User: What surface does the binder cover on this MazG nucleotide pyrophosphohydrolase domain protein from Leptospira weilii?
Target sequence: MIPNEVFEKIILERIRQESLREEGKFKYTAATPCLREELKLSILVEEVGEVAKCLNESQHGTHALEKELIQIMAVCLAWLESDSFR
Starting minibinder: MKEELEKLLKLVEEAEKDDEMKRETYKEIRKLVIKIAKKASDKDMVMAVYYLFKAVRYYFDDDGDKELAKSDLKKGKVYVKKALKKIEEEEAQ

Folding the sequences together gives this model.
Amino acid sequence: MIPNEVFEKIILERIRQESLREEGKFKYTAATPCLREELKLSILVEEVGEVAKCLNESQHGTHALEKELIQIMAVCLAWLESDSFR
Amino acid sequence: MKEELEKLLKLVEEAEKDDEMKRETYKEIRKLVIKIAKKASDKDMVMAVYYLFKAVRYYFDDDGDKELAKSDLKKGKVYVKKALKKIEEEEAQ
Repeated sequence: MIPNEVFEKIILERIRQESLREEGKFKYTAATPCLREELKLSILVEEVGEVAKCLNESQHGTHALEKELIQIMAVCLAWLESDSFR
Repeated sequence: MKEELEKLLKLVEEAEKDDEMKRETYKEIRKLVIKIAKKASDKDMVMAVYYLFKAVRYYFDDDGDKELAKSDLKKGKVYVKKALKKIEEEEAQ
């Protein structure tokens, strides 16, 4: 069972990431129309790499790890919202 | 936060009444959704901004689905009203 606060954080991060794409900071998100599935996977794998970097740099604070995991979940949410599942 | 939610509700109601679905109204909704999302700490606020965020995206996407935009607009409105009602109840205590 996911705590309500965690679910809310995932939704807010999803919105934040899309806002960055709209500002031009990213070319696309996993929700971008007509994006190849392999590119969506690449976006996800990049976020997993950030988790590994966090752990390797001894970032043991729960907030830092939580933040990276929320970003992974937001990418997954974007992918589930995409035209892959319409 | 109350003022921002009231403004958002008015914009959503304008968007629902406008059969032409004006771009300017949806642009204003988008700006306000992002602003509220940065401060949202309540489940109803989060769901409101999420549905309205999706409605705006469906409206502006190149392969956009205006029926999905209308559907999510209605869902977002429900949560905006719930968030406002909760704030009013807290003020009455």

Reply: Mostly one face of the target's first helix, running from hydrophobic F7, I11, L12 and I15 to charged R14 and E18, along with target P33, L77 and E81 nearby. The binder's third helix supplies most contacts. All structures and binding effects here, however believable, are computed rather than measured.

User: Is the R30->F + K43->R + K74->G variant predicted to bind worse than the starting design?

Reply: No, better, and it becomes the running best. Binder F30 packs against target E22, which R30 only grazed, and binder I34 and R57 gain contacts with target S19 and the A31 backbone. Binder R43 loses the backbone hydrogen bond to target E8, while position 74 stays off the interface. The ring's packing may help, but no substitution is isolated.

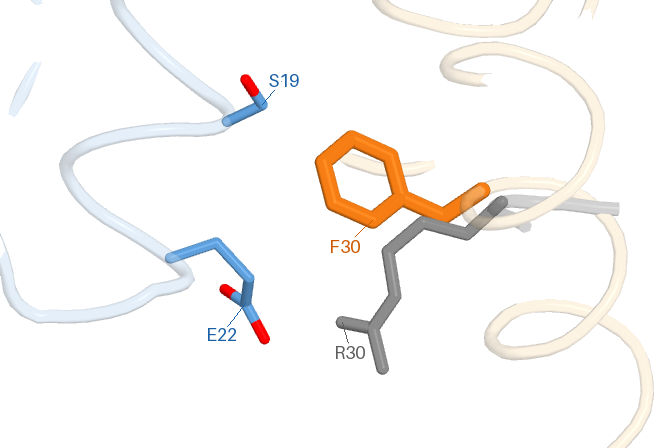
Binder R30->F beside target S19 and E22, with the old side chain gray, the new one orange and target residues blue. Throughout, dashed lines are the polar contacts of just the one model drawn; a bond that most other predictions lack is treated as absent in the text.

User: Choose one label for Y50->V: beneficial, detrimental or neutral.

Reply: Strongly detrimental in the prediction. Binder Y50 lies against target I11, L77 and E81 and hydrogen-bonds to E81. Valine has neither the reach nor the hydroxyl, which probably explains why no reliable complex emerges.

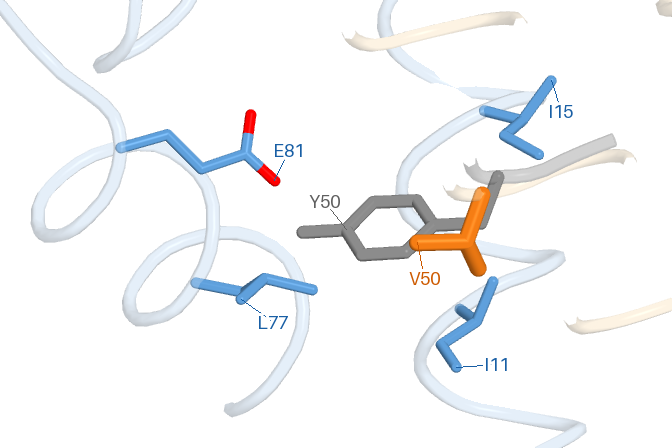
Binder Y50->V, overlaid on the earlier pose, with target I11, I15, L77 and E81.

User: Does the F60->K variant lose predicted affinity?

Reply: No, it gains, and the lysine is kept. Binder F60 has no lasting target contact, whereas K60 forms a salt bridge with target E22. That pairing apparently outweighs repulsion from target R21.

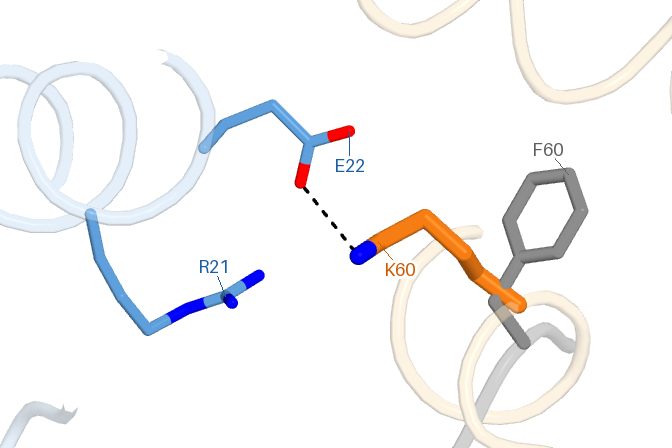
Binder F60->K with target R21 and E22.

User: Is this binder improved by R43->Y + F53->Y + D61->N?

Reply: It appears not; predicted binding worsens. Binder position 43 trades a hydrogen bond to target N4 for packing on F7. Binder Y53 keeps the contacts with target R14, I15 and E18 and adds a hydrogen bond to R14, while N61 still meets target P33. These contacts single out no culprit.

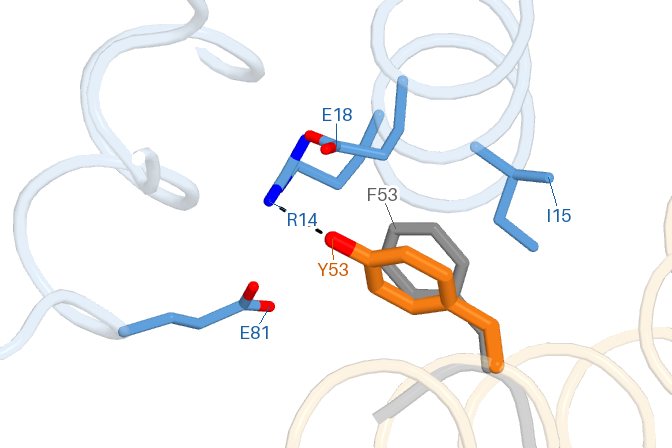
Binder F53->Y with target R14, I15, E18 and E81.

User: Is modelled binding worse or better with F53->W?

Reply: Much worse. Tryptophan touches target R14, I15 and E18 just as phenylalanine does, but binder A37 and V49 both lose their hold on I15. The larger ring may prop the helices apart.

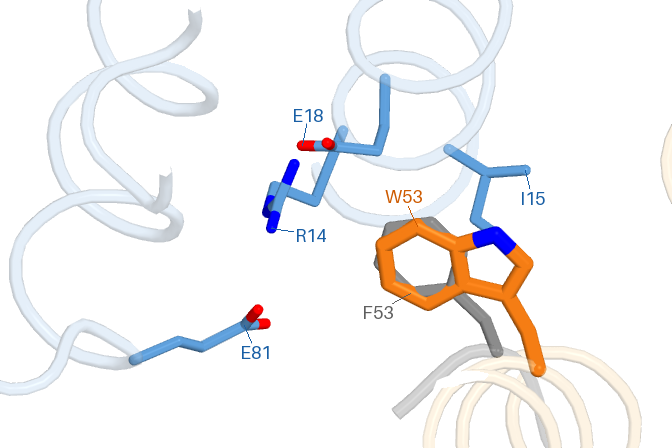
Binder F53->W with target R14, I15, E18 and E81.

User: Is the F53->Y variant predicted to bind worse than the running best?

Reply: Yes, far worse, although the tyrosine hydrogen-bonds to target R14 and E81 and still packs against I15 and E18. Binder R43 also gains contact with target F7. The contacts don't explain the drop, though tyrosine and tryptophan together suggest little room beyond phenylalanine's size.

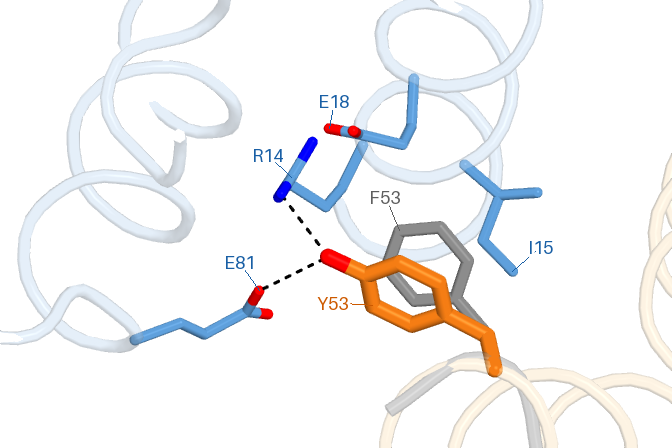
Binder F53->Y alone, with target R14, I15, E18 and E81.

User: Which label fits A37->Y + R43->H + R57->Y + K60->Y: beneficial, detrimental or neutral?

Reply: Severely detrimental, as modelled, with no trustworthy pose. The round removes the salt bridges from binder R57 and K60 to target E18 and E22, replaces the arginine bonded to target N4, and puts a ring where small A37 meets target I15. Lost charge pairing and crowding are both plausible causes.

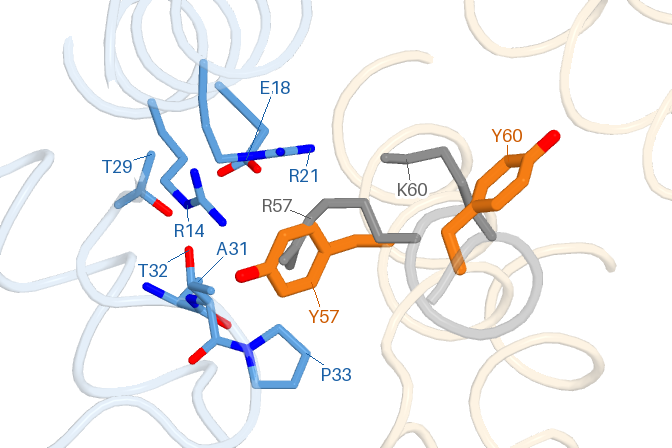
Binder R57->Y and K60->Y, overlaid on the earlier pose, near target R14, E18, R21, A31 and P33.

User: Does F53->Q + Y58->L + E67->P cost predicted affinity?

Reply: No, it is roughly preserved, and the running best stands. Binder Q53 retains only target I15, but binder F30 spreads onto target E18 and S19, and R43 reaches target F7, perhaps compensating. Binder position 58 still just brushes target R86, and 67 stays out of contact.

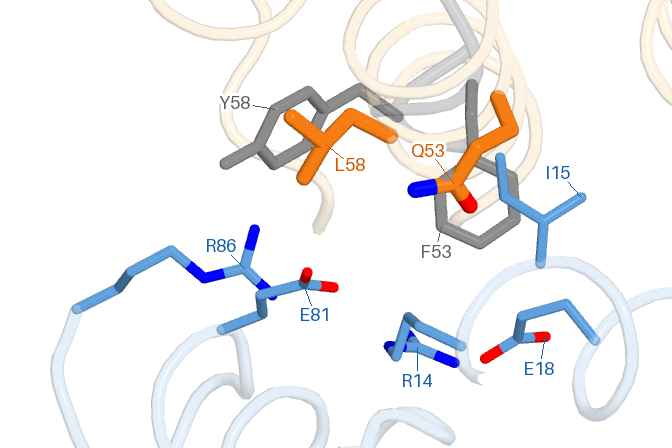
Binder F53->Q and Y58->L with target R14, I15, E18, E81 and R86.

User: Does R43->L + D61->E + L68->I improve the binder?

Reply: It appears not; the prediction hardly moves, so none is kept. Binder L43 exchanges the hydrogen bond to target N4 for packing on F7 and E8 and a backbone bond to E8. Binder E61 keeps target P33 but nears the like-charged E18, and I68 makes no steady contact. Gains and losses may cancel.

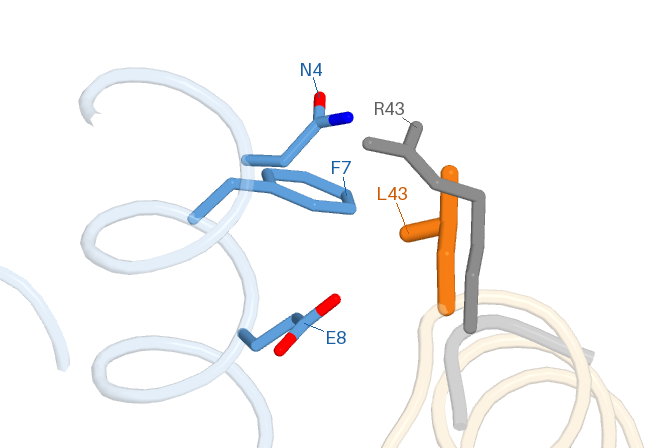
Binder R43->L with target N4, F7 and E8.

User: Is predicted binding worse or better with F30->L + A40->E + K54->I + D63->G?

Reply: Far worse. Binder G63 gives up the salt bridge to target R86, and positions 40 and 54 lose faint contacts with target L12 and E81. Binder L30 still meets target E22, and K38 gains a salt bridge to target E23. The lost bridge could matter, but the substitutions can't be separated here.

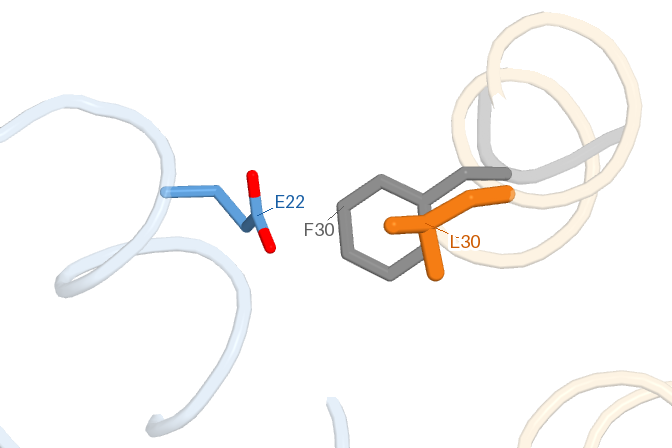
Binder F30->L with target E22.

User: Is the Y26->A + D42->N + F53->Q + D62->A variant expected to bind worse than the running best?

Reply: No, better, and all are carried forward. Binder Q53 again keeps only target I15, while F30, R43 and K54 gain packing on target E18, F7 and E81, and A37 loosens from target I15. Binder N42 and A62 graze target E8 and P33; A26 stays clear. Shedding aspartates may suit this acidic surface. Q53 also appeared in a neutral round, so it can't be credited alone.

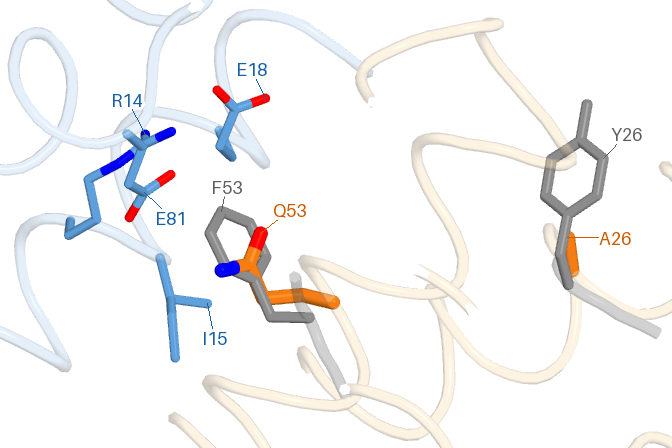
Binder F53->Q and Y26->A with target R14, I15, E18 and E81.

User: Would you label N42->H + A62->I + G64->D beneficial, detrimental or neutral?

Reply: Heavily detrimental, by prediction. These binder loop positions lose their light contacts with target E8, P33 and R86, respectively. Binder R57 also loses its salt bridge to target E18, though A37 and D61 gain packing on target I15 and P33. Altered loops may shift how the binder sits.

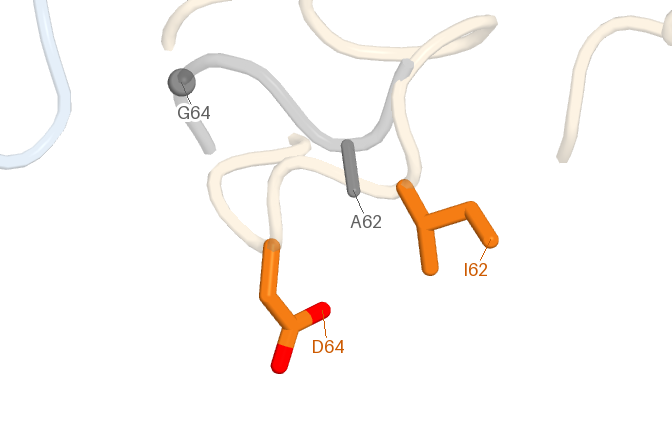
Binder G64->D and A62->I, with the old binder overlaid on the new pose and no target residue near enough to draw.

User: Does the A37->F + M47->D + Q53->K + K60->Y variant lose modelled affinity?

Reply: Yes, a great deal, and no dependable pose remains. Binder position 37 gains bulk beside target L12 and I15, an aspartate replaces the methionine on target F7, a lysine arrives near target R14, and the salt bridge to target E22 goes. Any of these could contribute.

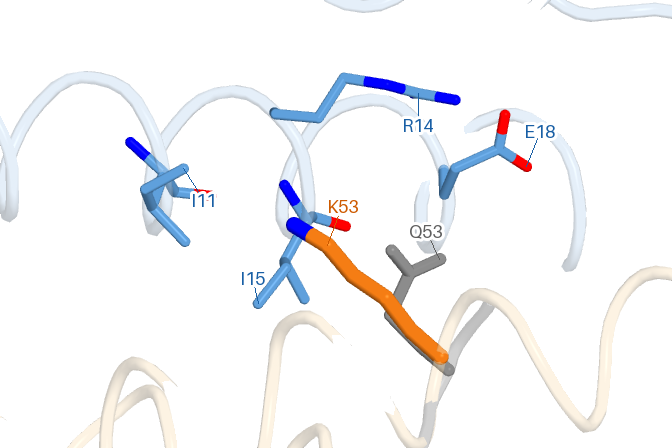
Binder Q53->K, overlaid on the earlier pose, with target I11, R14, I15 and E18.

User: Is the binder improved by F30->L alone?

Reply: It appears not; predicted binding falls sharply. Binder F30 spans target E18, S19 and E22, whereas leucine reaches only E22. Binder R57 also loses its salt bridge to target E18, although A37 regains I15. The broad ring seems to steady this end of the interface.

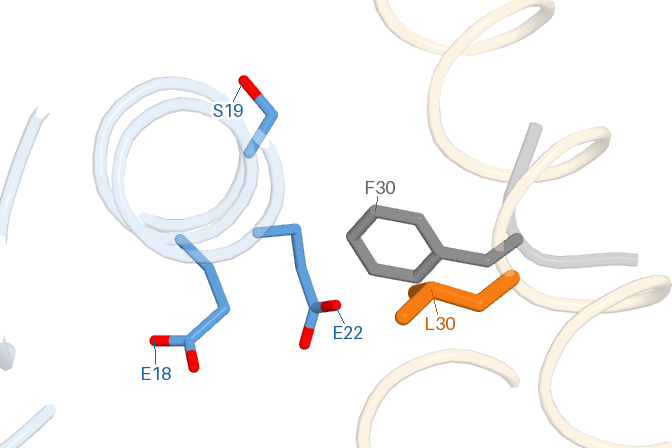
Binder F30->L with target E18, S19 and E22.

User: Is computed binding worse or better with A37->D?

Reply: Much worse, with no convincing complex. Binder A37 sits at the edge of target L12 and I15, where a carboxylate would probably lose water without gaining a partner. The earlier variants with rings here also lost their poses, consistent with a need for something small and nonpolar.

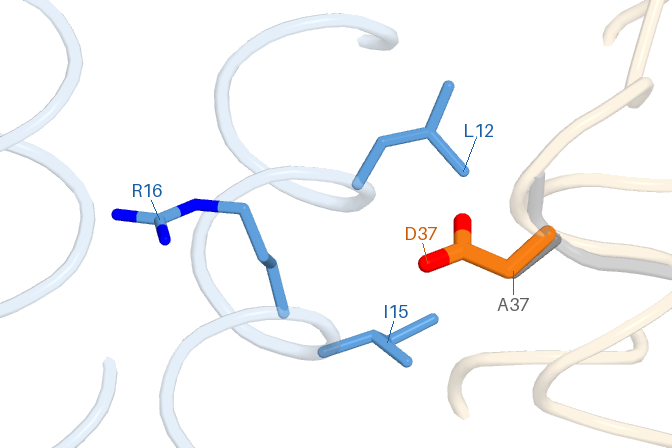
Binder A37->D, overlaid on the earlier pose, with target L12, I15 and R16.

User: Is the G64->A variant predicted to bind worse than the running best?

Reply: Yes, worse. Binder position 64 loses its slight touch on target R86, while A37 gains packing on target I15 and D63 moves away from the like-charged target E18. Those shifts hardly explain the loss. The loop may need glycine's backbone freedom, which would fit the aspartate variant too.

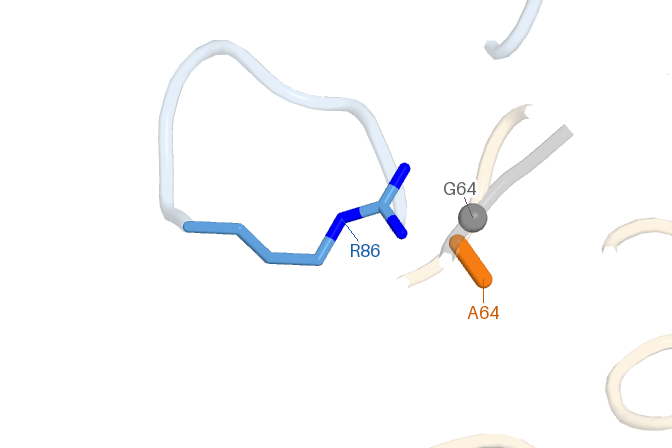
Binder G64->A with target R86.

User: Choose a label for V49->A: beneficial, detrimental or neutral.

Reply: Beneficial in the prediction, and it is kept. Binder A49 only skims target I15, where valine packed, and Q53 loses that contact too, but A37 now settles against I15. Less bulk may let the binder's second helix sit closer.

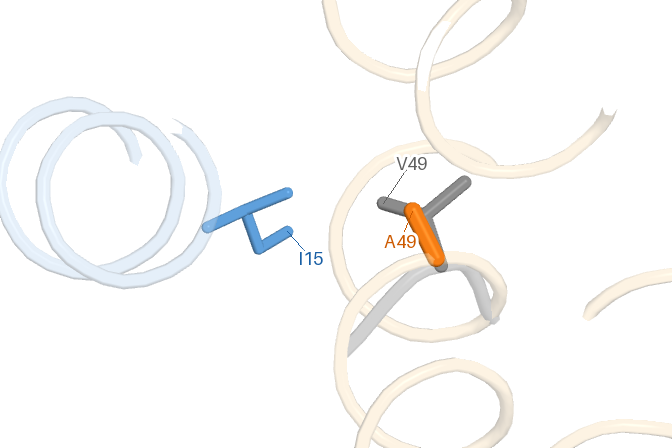
Binder V49->A with target I15.

User: Which design is best overall?

Reply: The one carrying Y26->A + R30->F + D42->N + K43->R + V49->A + F53->Q + F60->K + D62->A + K74->G. It is predicted to bind far better than the start, with a confidently modelled interface.
Final sequence: MKEELEKLLKLVEEAEKDDEMKRETAKEIFKLVIKIAKKASNRDMVMAAYYLQKAVRYYKDADGDKELAKSDLGKGKVYVKKALKKIEEEEAQ

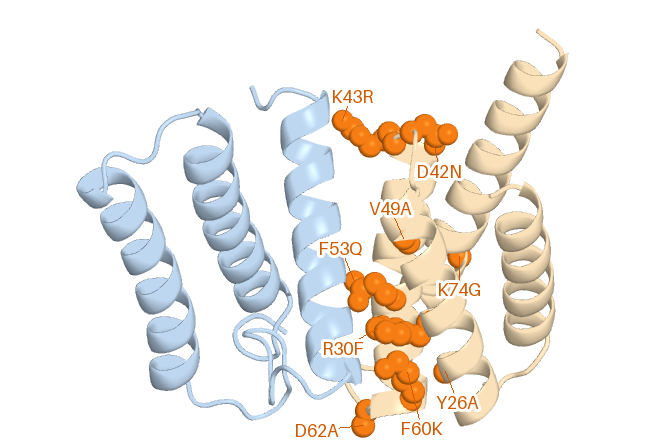
The final complex, with the target pale blue, the binder pale orange and side chains that differ from the start as orange spheres.

User: What does this target want from a binder?

Reply: The predictions favor a hydrophobic center with charged edges. Binder Y50 bridges target I11, L77 and E81 with its ring and hydroxyl, while V46 and M47 cover target F7, I11 and L12. A broad ring at binder 30 lies across target E18, S19 and E22. Positive side chains meet the target's glutamates: binder R43 with E8, R57 with E18 and E81, and K60 with E22, though a variant with leucine at 43 holds its own. Binder D61 and D63 pair with target R21 and R86.

Around target I15, the predictions favor small side chains, with alanine at binder 37 and 49, and they accept glutamine or phenylalanine at 53. They argue against tyrosine or tryptophan at 53, aspartate and probably bulk at 37, shrinking F30 or Y50, and replacing the loop glycine at 64.